# Fitting a minibinder to 4a-hydroxytetrahydrobiopterin dehydratase

The binder covers a patch of this Pseudomonadota dehydratase where a β-strand edge lies beside a helix, with nonpolar side chains between them and charged ones around the rim. The 90-residue minibinder pairs its second strand with that edge and lays its first helix alongside. All structures and binding effects here, however plausible, are computed rather than measured.

Target sequence: MTQAREEDTDIATPVAYKPVLNQRFDFGNYVETRRFLDQLAKLSRREDYYPNLSFGKTYVVVSIDAEGLATLDRRVSAFTSEMETLAVASGKV

Starting binder: DNYIDAELEIKKDKNGNFVGKLKKAKNAKAMKLALRVMDFAQKYGPSSLSLTFRSKKLGLRKITASPDMTPKEIEELLNIIEKVVDEEEQ

The two are predicted to dock like this:
Amino acid sequence: MTQAREEDTDIATPVAYKPVLNQRFDFGNYVETRRFLDQLAKLSRREDYYPNLSFGKTYVVVSIDAEGLATLDRRVSAFTSEMETLAVASGKV
Amino acid sequence: DNYIDAELEIKKDKNGNFVGKLKKAKNAKAMKLALRVMDFAQKYGPSSLSLTFRSKKLGLRKITASPDMTPKEIEELLNIIEKVVDEEEQ
């Protein structure tokens, strides 16, 4: 526990930032947004990991915090890559 | 184990747009609940719902459903309840 702690609060990580993933996806309408969320739910169930979400009618912000990083571990890039694919397939703008 | 232990909030932002947040979801049931509540908010008043839900370890809670549609019948069914209900599968 080092000064990194105080920094770690942000800096200690080589990837240097808060959560590994904090992505916003925008959609043209609610149907597309909801479709993405359905697909994200399936992905989450398959990977047994449910990221934090903030959403509205036409957007979703997906956040993976430190706990999620630890859970996904090496699967983080595959998870985020698939999530992007699902967003595109659902109509993201 | 098969309970919903998540924080789900649907609120209206200062521009009147609905905003939902789901945190600490641990299973598909939590996500399913969030989507059902999102559908409800979209159908009956995207910005008329304010709801905070807690796991059954803390007791099922209905919080502040928006009175805009309050004919409770909206009940939103107690949607929330139901989420629990959907646990009938369990």

Substitutions are always in the binder. Each mutant is compared with the parent sequence, the best design so far.

## 1. Leu22→Ala/Lys24→Arg/Gln42→Glu

Binder Leu22, on strand 2, meets target Leu53 through both packing and a backbone hydrogen bond. Loop residue Lys24 hydrogen-bonds to target Asn52, and Gln42 in helix 1 touches target Tyr30 and Lys57.

By the model, this mutant is far less likely to bind. It has no reliable placement, perhaps partly because alanine leaves the strand pairing with little nonpolar support.

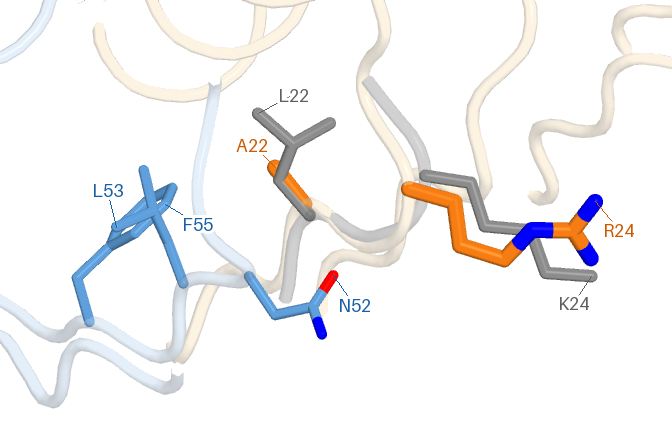
Leu22→Ala and Lys24→Arg near target Asn52, Leu53 and Phe55, with old side chains gray, new ones orange and target residues blue. The close-ups each come from a single predicted structure, whose polar contacts are dashed; the description keeps to bonds found in a majority of the models.

## 2. Leu22→Phe/Met38→Trp/Gln42→Leu

Leu22 and Gln42 now change along with Met38, which reaches from helix 1 to target Tyr30, Leu37 and Phe55.

Predicted binding becomes much less likely, and no dependable complex emerges. Two bulky rings may crowd space that suits leucine and methionine.

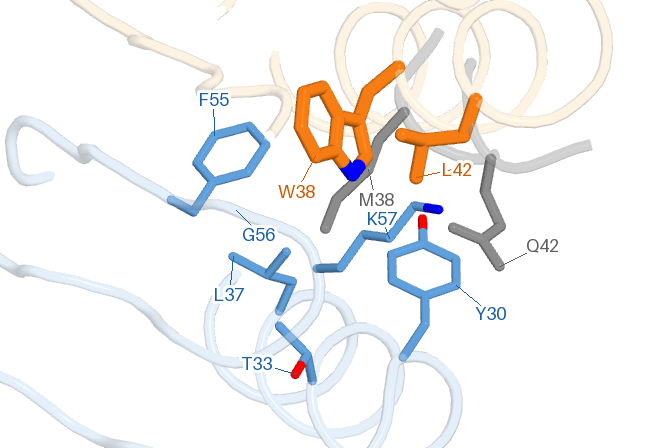
Met38→Trp and Gln42→Leu among target Tyr30, Thr33, Leu37, Phe55, Gly56 and Lys57.

## 3. Leu22→Pro/Asp39→Leu

While Leu22 pairs with the target strand, Asp39 in helix 1 hydrogen-bonds to target Tyr30 and forms a salt bridge with target Arg34.

The model finds binding far less likely and cannot place the binder confidently. Either change could be responsible: proline lacks the backbone NH used in strand pairing, and leucine cannot form a salt bridge.

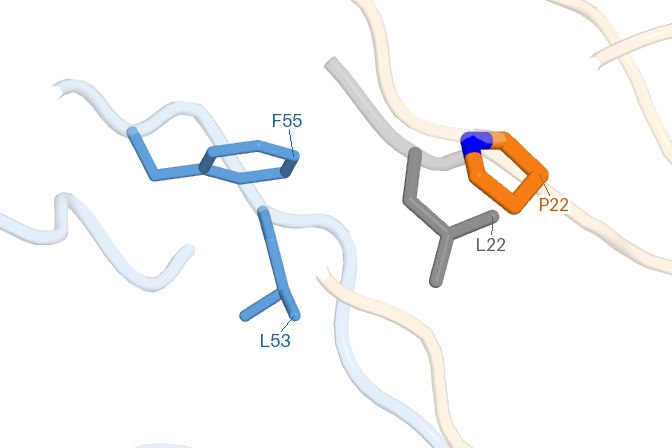
Leu22→Pro overlaid on the parent's pose, beside target Leu53 and Phe55.

## 4. Phe18→Tyr/Leu22→Gln

On strand 2, Phe18 covers target Phe55, Gly56 and Lys57, while Leu22 rests against target Leu53.

The computed likelihood of binding drops sharply, leaving the geometry uncertain. Both substitutions add polar groups, which are probably costly to bury here.

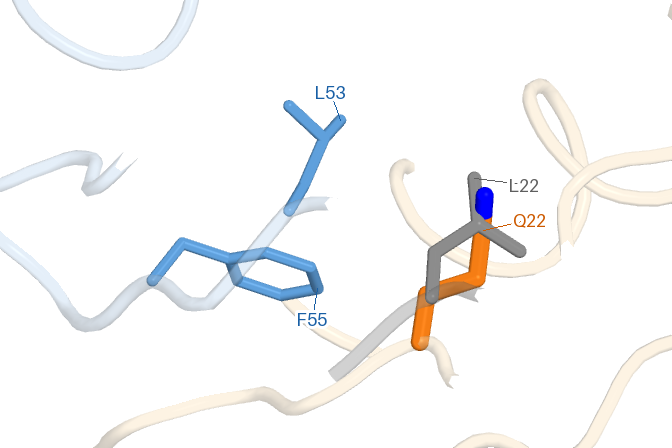
Leu22→Gln overlaid on the parent's pose, beside target Leu53 and Phe55.

## 5. Ala25→Ile/Lys26→Tyr

In the loop before helix 1, Ala25 sits against target Tyr50, which binder Lys26 only grazes.

This pair is also far less likely to bind, by the model. With no trustworthy pose to inspect, crowding in the loop is only a guess.

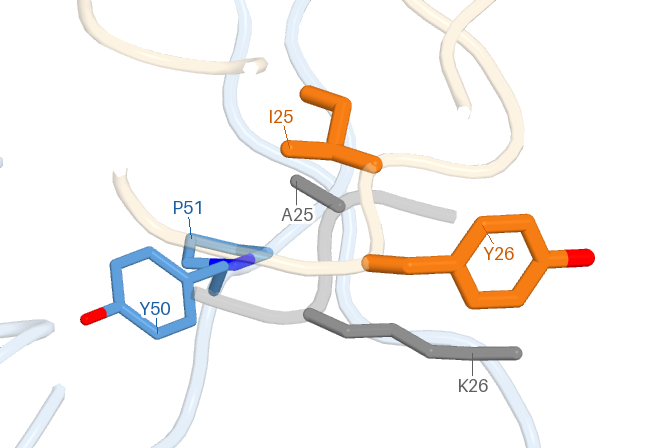
Ala25→Ile and Lys26→Tyr overlaid on the parent's pose, near target Tyr50 and Pro51.

## 6. Ala25→Met/Leu35→Tyr/Gln42→Arg

Leu35 in helix 1 lies against target Arg34 and Leu37. Ala25 touches target Tyr50, and Gln42 touches target Tyr30 and Lys57.

Binding is predicted to be much less likely, with no settled arrangement. Larger side chains may fit poorly, and arginine may repel target Lys57.

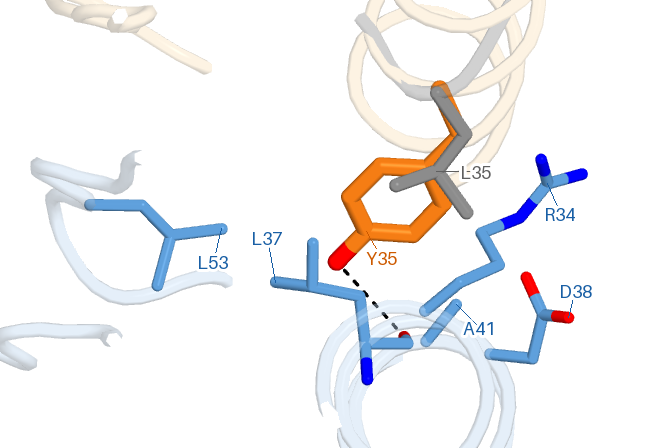
Leu35→Tyr among target Arg34, Leu37, Asp38, Ala41 and Leu53.

## 7. Ala6→Leu/Leu22→Phe

Ala6 on strand 1 has no lasting target contact, whereas Leu22 partners target Leu53.

The model rates this mutant far less likely to bind. Phe22 keeps leucine's interactions, but the binder shifts and loses contacts with target Asn52 and Ser54. The ring may displace the strand, although Leu6, still off the interface, could disturb the fold.

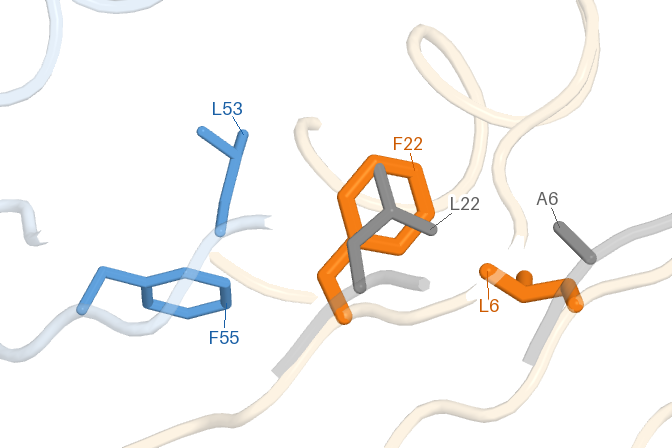
Leu22→Phe and Ala6→Leu, shown with target Leu53 and Phe55.

## 8. Ala34→Met/Leu78→Phe

Neither Ala34 in helix 1 nor Leu78 in helix 2 consistently touches the target.

The mutant is more likely to bind, by the model, and becomes the parent sequence with both substitutions. Met34 reaches target Leu37, Leu53 and Phe55, while binder Met31 gives up its contact with target Leu53. Filling this nonpolar patch is the likely benefit, though Phe78, which makes no steady contact, could help indirectly.

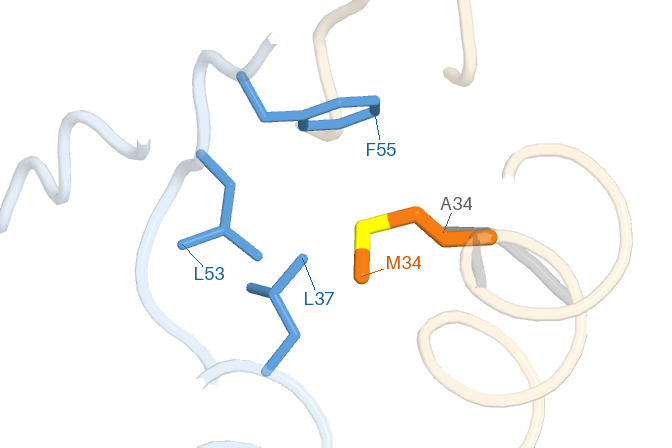
Ala34→Met beside target Leu37, Leu53 and Phe55.

## 9. Lys24→Thr/Asp39→Phe

Lys24 has a backbone hydrogen bond with target Asn52, and Asp39 makes polar links to target Tyr30 and Arg34.

Against the new parent sequence, modelled binding is far less likely, and the placement is unreliable. As in mutant 3, losing aspartate's charge and hydrogen bonding is a plausible cause.

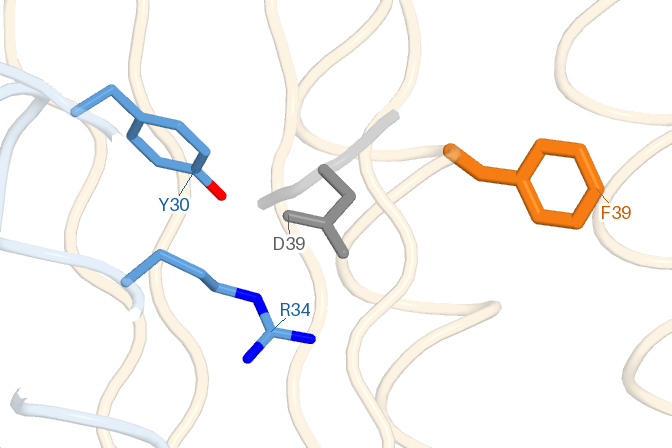
Asp39→Phe overlaid on the parent's pose, near target Tyr30 and Arg34.

## 10. Gln42→Glu/Ala65→Leu/Glu73→Met

In this parent, Gln42 leans on target Tyr30. Ala65 on strand 4 and Glu73 in helix 2 lack stable target contacts.

The model makes binding far more likely, so all three substitutions enter the parent sequence. Glu42 still touches target Tyr30 and adds a salt bridge with target Lys57. Binder Leu35 gains contact with target Asp38, while binder Lys23 leaves target Asn52.

Charge pairing is the simplest explanation, since Leu65 and Met73 stay off the interface, but its effect is not isolated. Mutant 1 also carries Glu42, and there the accompanying substitutions may mask any benefit.

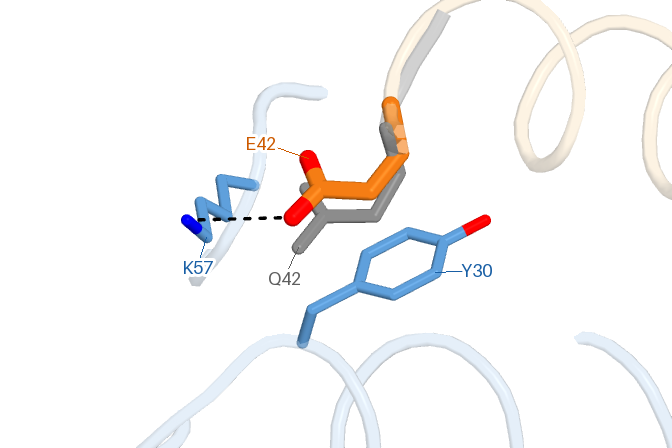
Gln42→Glu beside target Tyr30 and Lys57.

## 11. Asp5→Glu/Ser50→Leu/Thr64→Asp

Asp5 lies in a loop, Ser50 on strand 3 and Thr64 on strand 4, all without steady target contacts.

Binding is much less likely in the prediction. The new residues remain off the interface, and the small rearrangements elsewhere do not explain the drop.

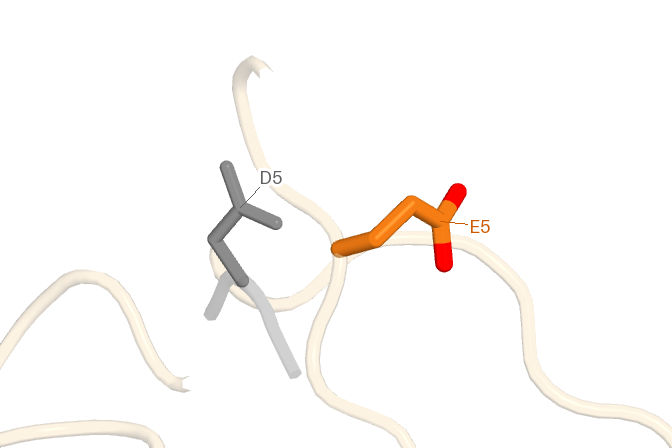
Asp5→Glu, with no target residue close enough to draw.

## 12. Phe18→Pro/Ser50→Leu/Thr64→Asp

The same substitutions on strands 3 and 4 now accompany a change at Phe18, whose ring covers target Tyr30, Phe55, Gly56 and Lys57.

By the model, the mutant is less likely to bind. Pro18 merely brushes target Gly56 and Lys57. Lost packing may matter, but mutant 11 falls further with the ring intact, so proline cannot simply take the blame.

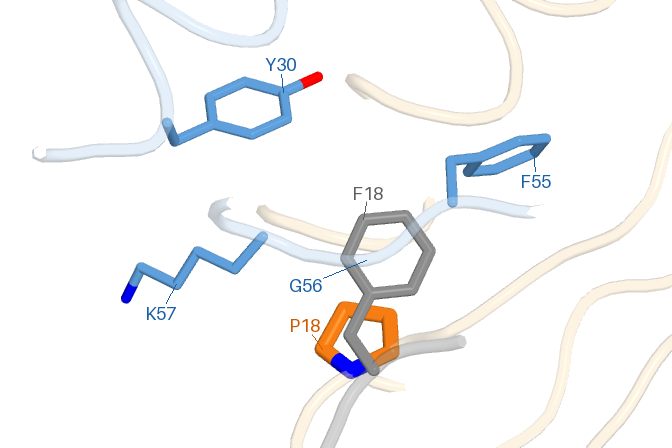
Phe18→Pro near target Tyr30, Phe55, Gly56 and Lys57.

## 13. Lys21→Asn/Ala28→Gly/Leu35→Ala

Lys21 on strand 2 touches target Ser54. In helix 1, Ala28 meets target Arg45 and Tyr50, and Leu35 spans target Arg34, Leu37 and Asp38.

The predicted chance of binding falls steeply. Asn21 hydrogen-bonds to target Ser54, but Gly28 loses target Arg45 and Ala35 retains only target Arg34. Smaller side chains probably loosen the packing between helices.

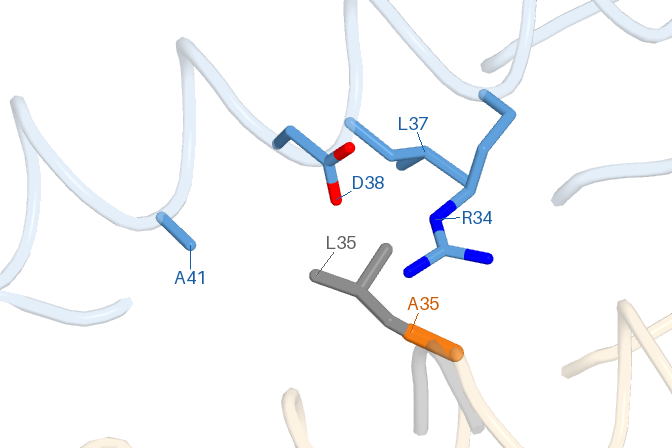
Leu35→Ala near target Arg34, Leu37, Asp38 and Ala41.

## 14. Ile10→Val/Phe18→Tyr/Asp39→Gln

Ile10 on strand 1 joins Phe18 against target Phe55, while Asp39 engages target Tyr30 and Arg34.

These modest chemical changes leave the mutant far less likely to bind, by the model. All three new residues only skim their partners, suggesting a combined cost from looser packing and a lost salt bridge.

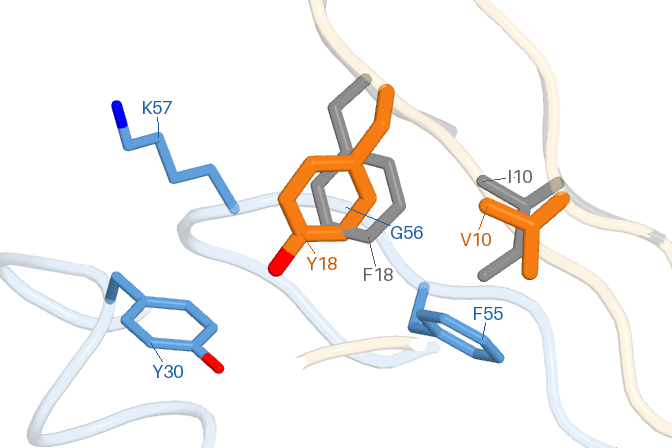
Phe18→Tyr and Ile10→Val near target Tyr30, Phe55, Gly56 and Lys57.

## 15. Leu8→Phe/Lys21→Ala

Leu8 on strand 1 just reaches target Phe55, and Lys21 lies against target Ser54.

The model judges binding less likely. Phe8 packs against target Phe55, but Ala21 only grazes the target strand and binder Leu35 loses target Asp38. The added contact apparently cannot offset these losses.

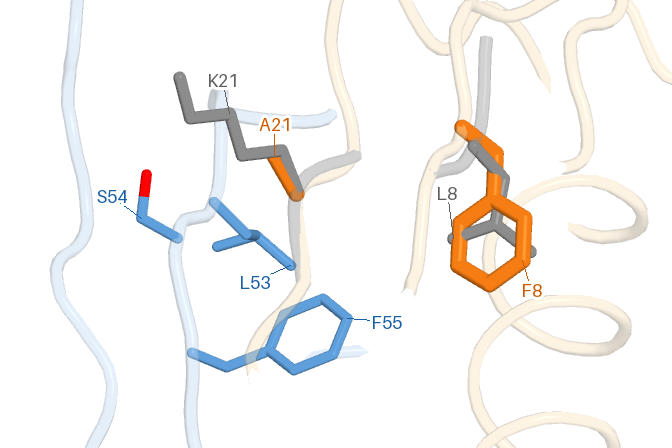
Lys21→Ala and Leu8→Phe beside target Leu53, Ser54 and Phe55.

## 16. Leu8→Met/Phe18→Tyr/Glu89→His

Leu8 lightly touches target Phe55, which Phe18 covers. Near the binder's C-terminus, Glu89 forms a salt bridge with target Arg45.

Computed binding is far less likely. Met8 and His89 hold no steady contact, Tyr18 touches only lightly, and binder Ile10 and Met34 lose packing. Every mutant with Tyr18 fares poorly, hinting that its hydroxyl is unwelcome, though it is never tested alone.

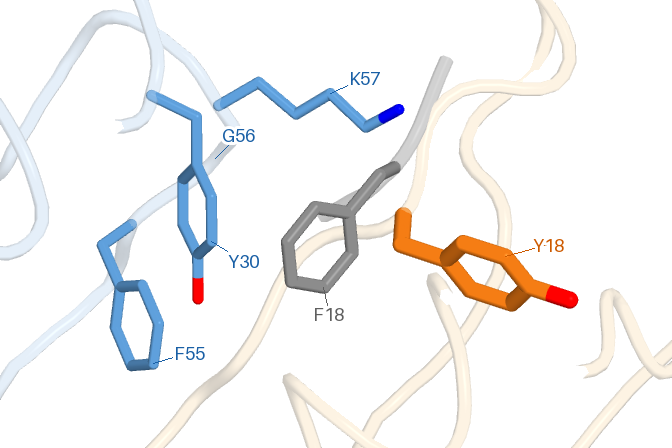
Phe18→Tyr near target Tyr30, Phe55, Gly56 and Lys57.

## What this target wants

The best design is mutant 10, predicted to be far more likely to bind than the start. It carries Ala34→Met/Gln42→Glu/Ala65→Leu/Glu73→Met/Leu78→Phe.

Final binder: DNYIDAELEIKKDKNGNFVGKLKKAKNAKAMKLMLRVMDFAEKYGPSSLSLTFRSKKLGLRKITLSPDMTPKMIEELFNIIEKVVDEEEQ

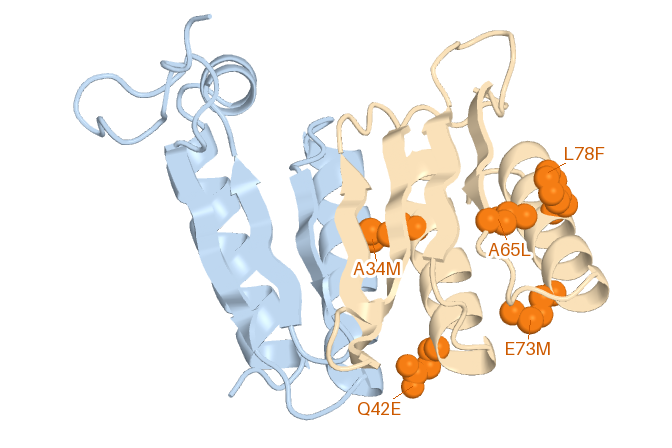
The final complex, with the target pale blue, the binder pale orange and substituted side chains as orange spheres.

The predictions favor backbone pairing of binder Gly20 and Leu22 with target Phe55 and Leu53. Around that pairing, they favor nonpolar side chains: binder Ile10, Phe18, Met31, Met34, Leu35 and Met38 cover the patch around target Leu37, Leu53 and Phe55. At the rim, acidic binder residues suit basic target ones, pairing Asp39 with Arg34, Glu42 with Lys57 and Glu89 with Arg45.

They disfavor replacing binder Leu22 or Phe18, enlarging Ala25, shrinking or enlarging Leu35, and removing the charge of Asp39. Even changes away from the interface can be costly. Because every mutant combines substitutions, each of these preferences remains an inference.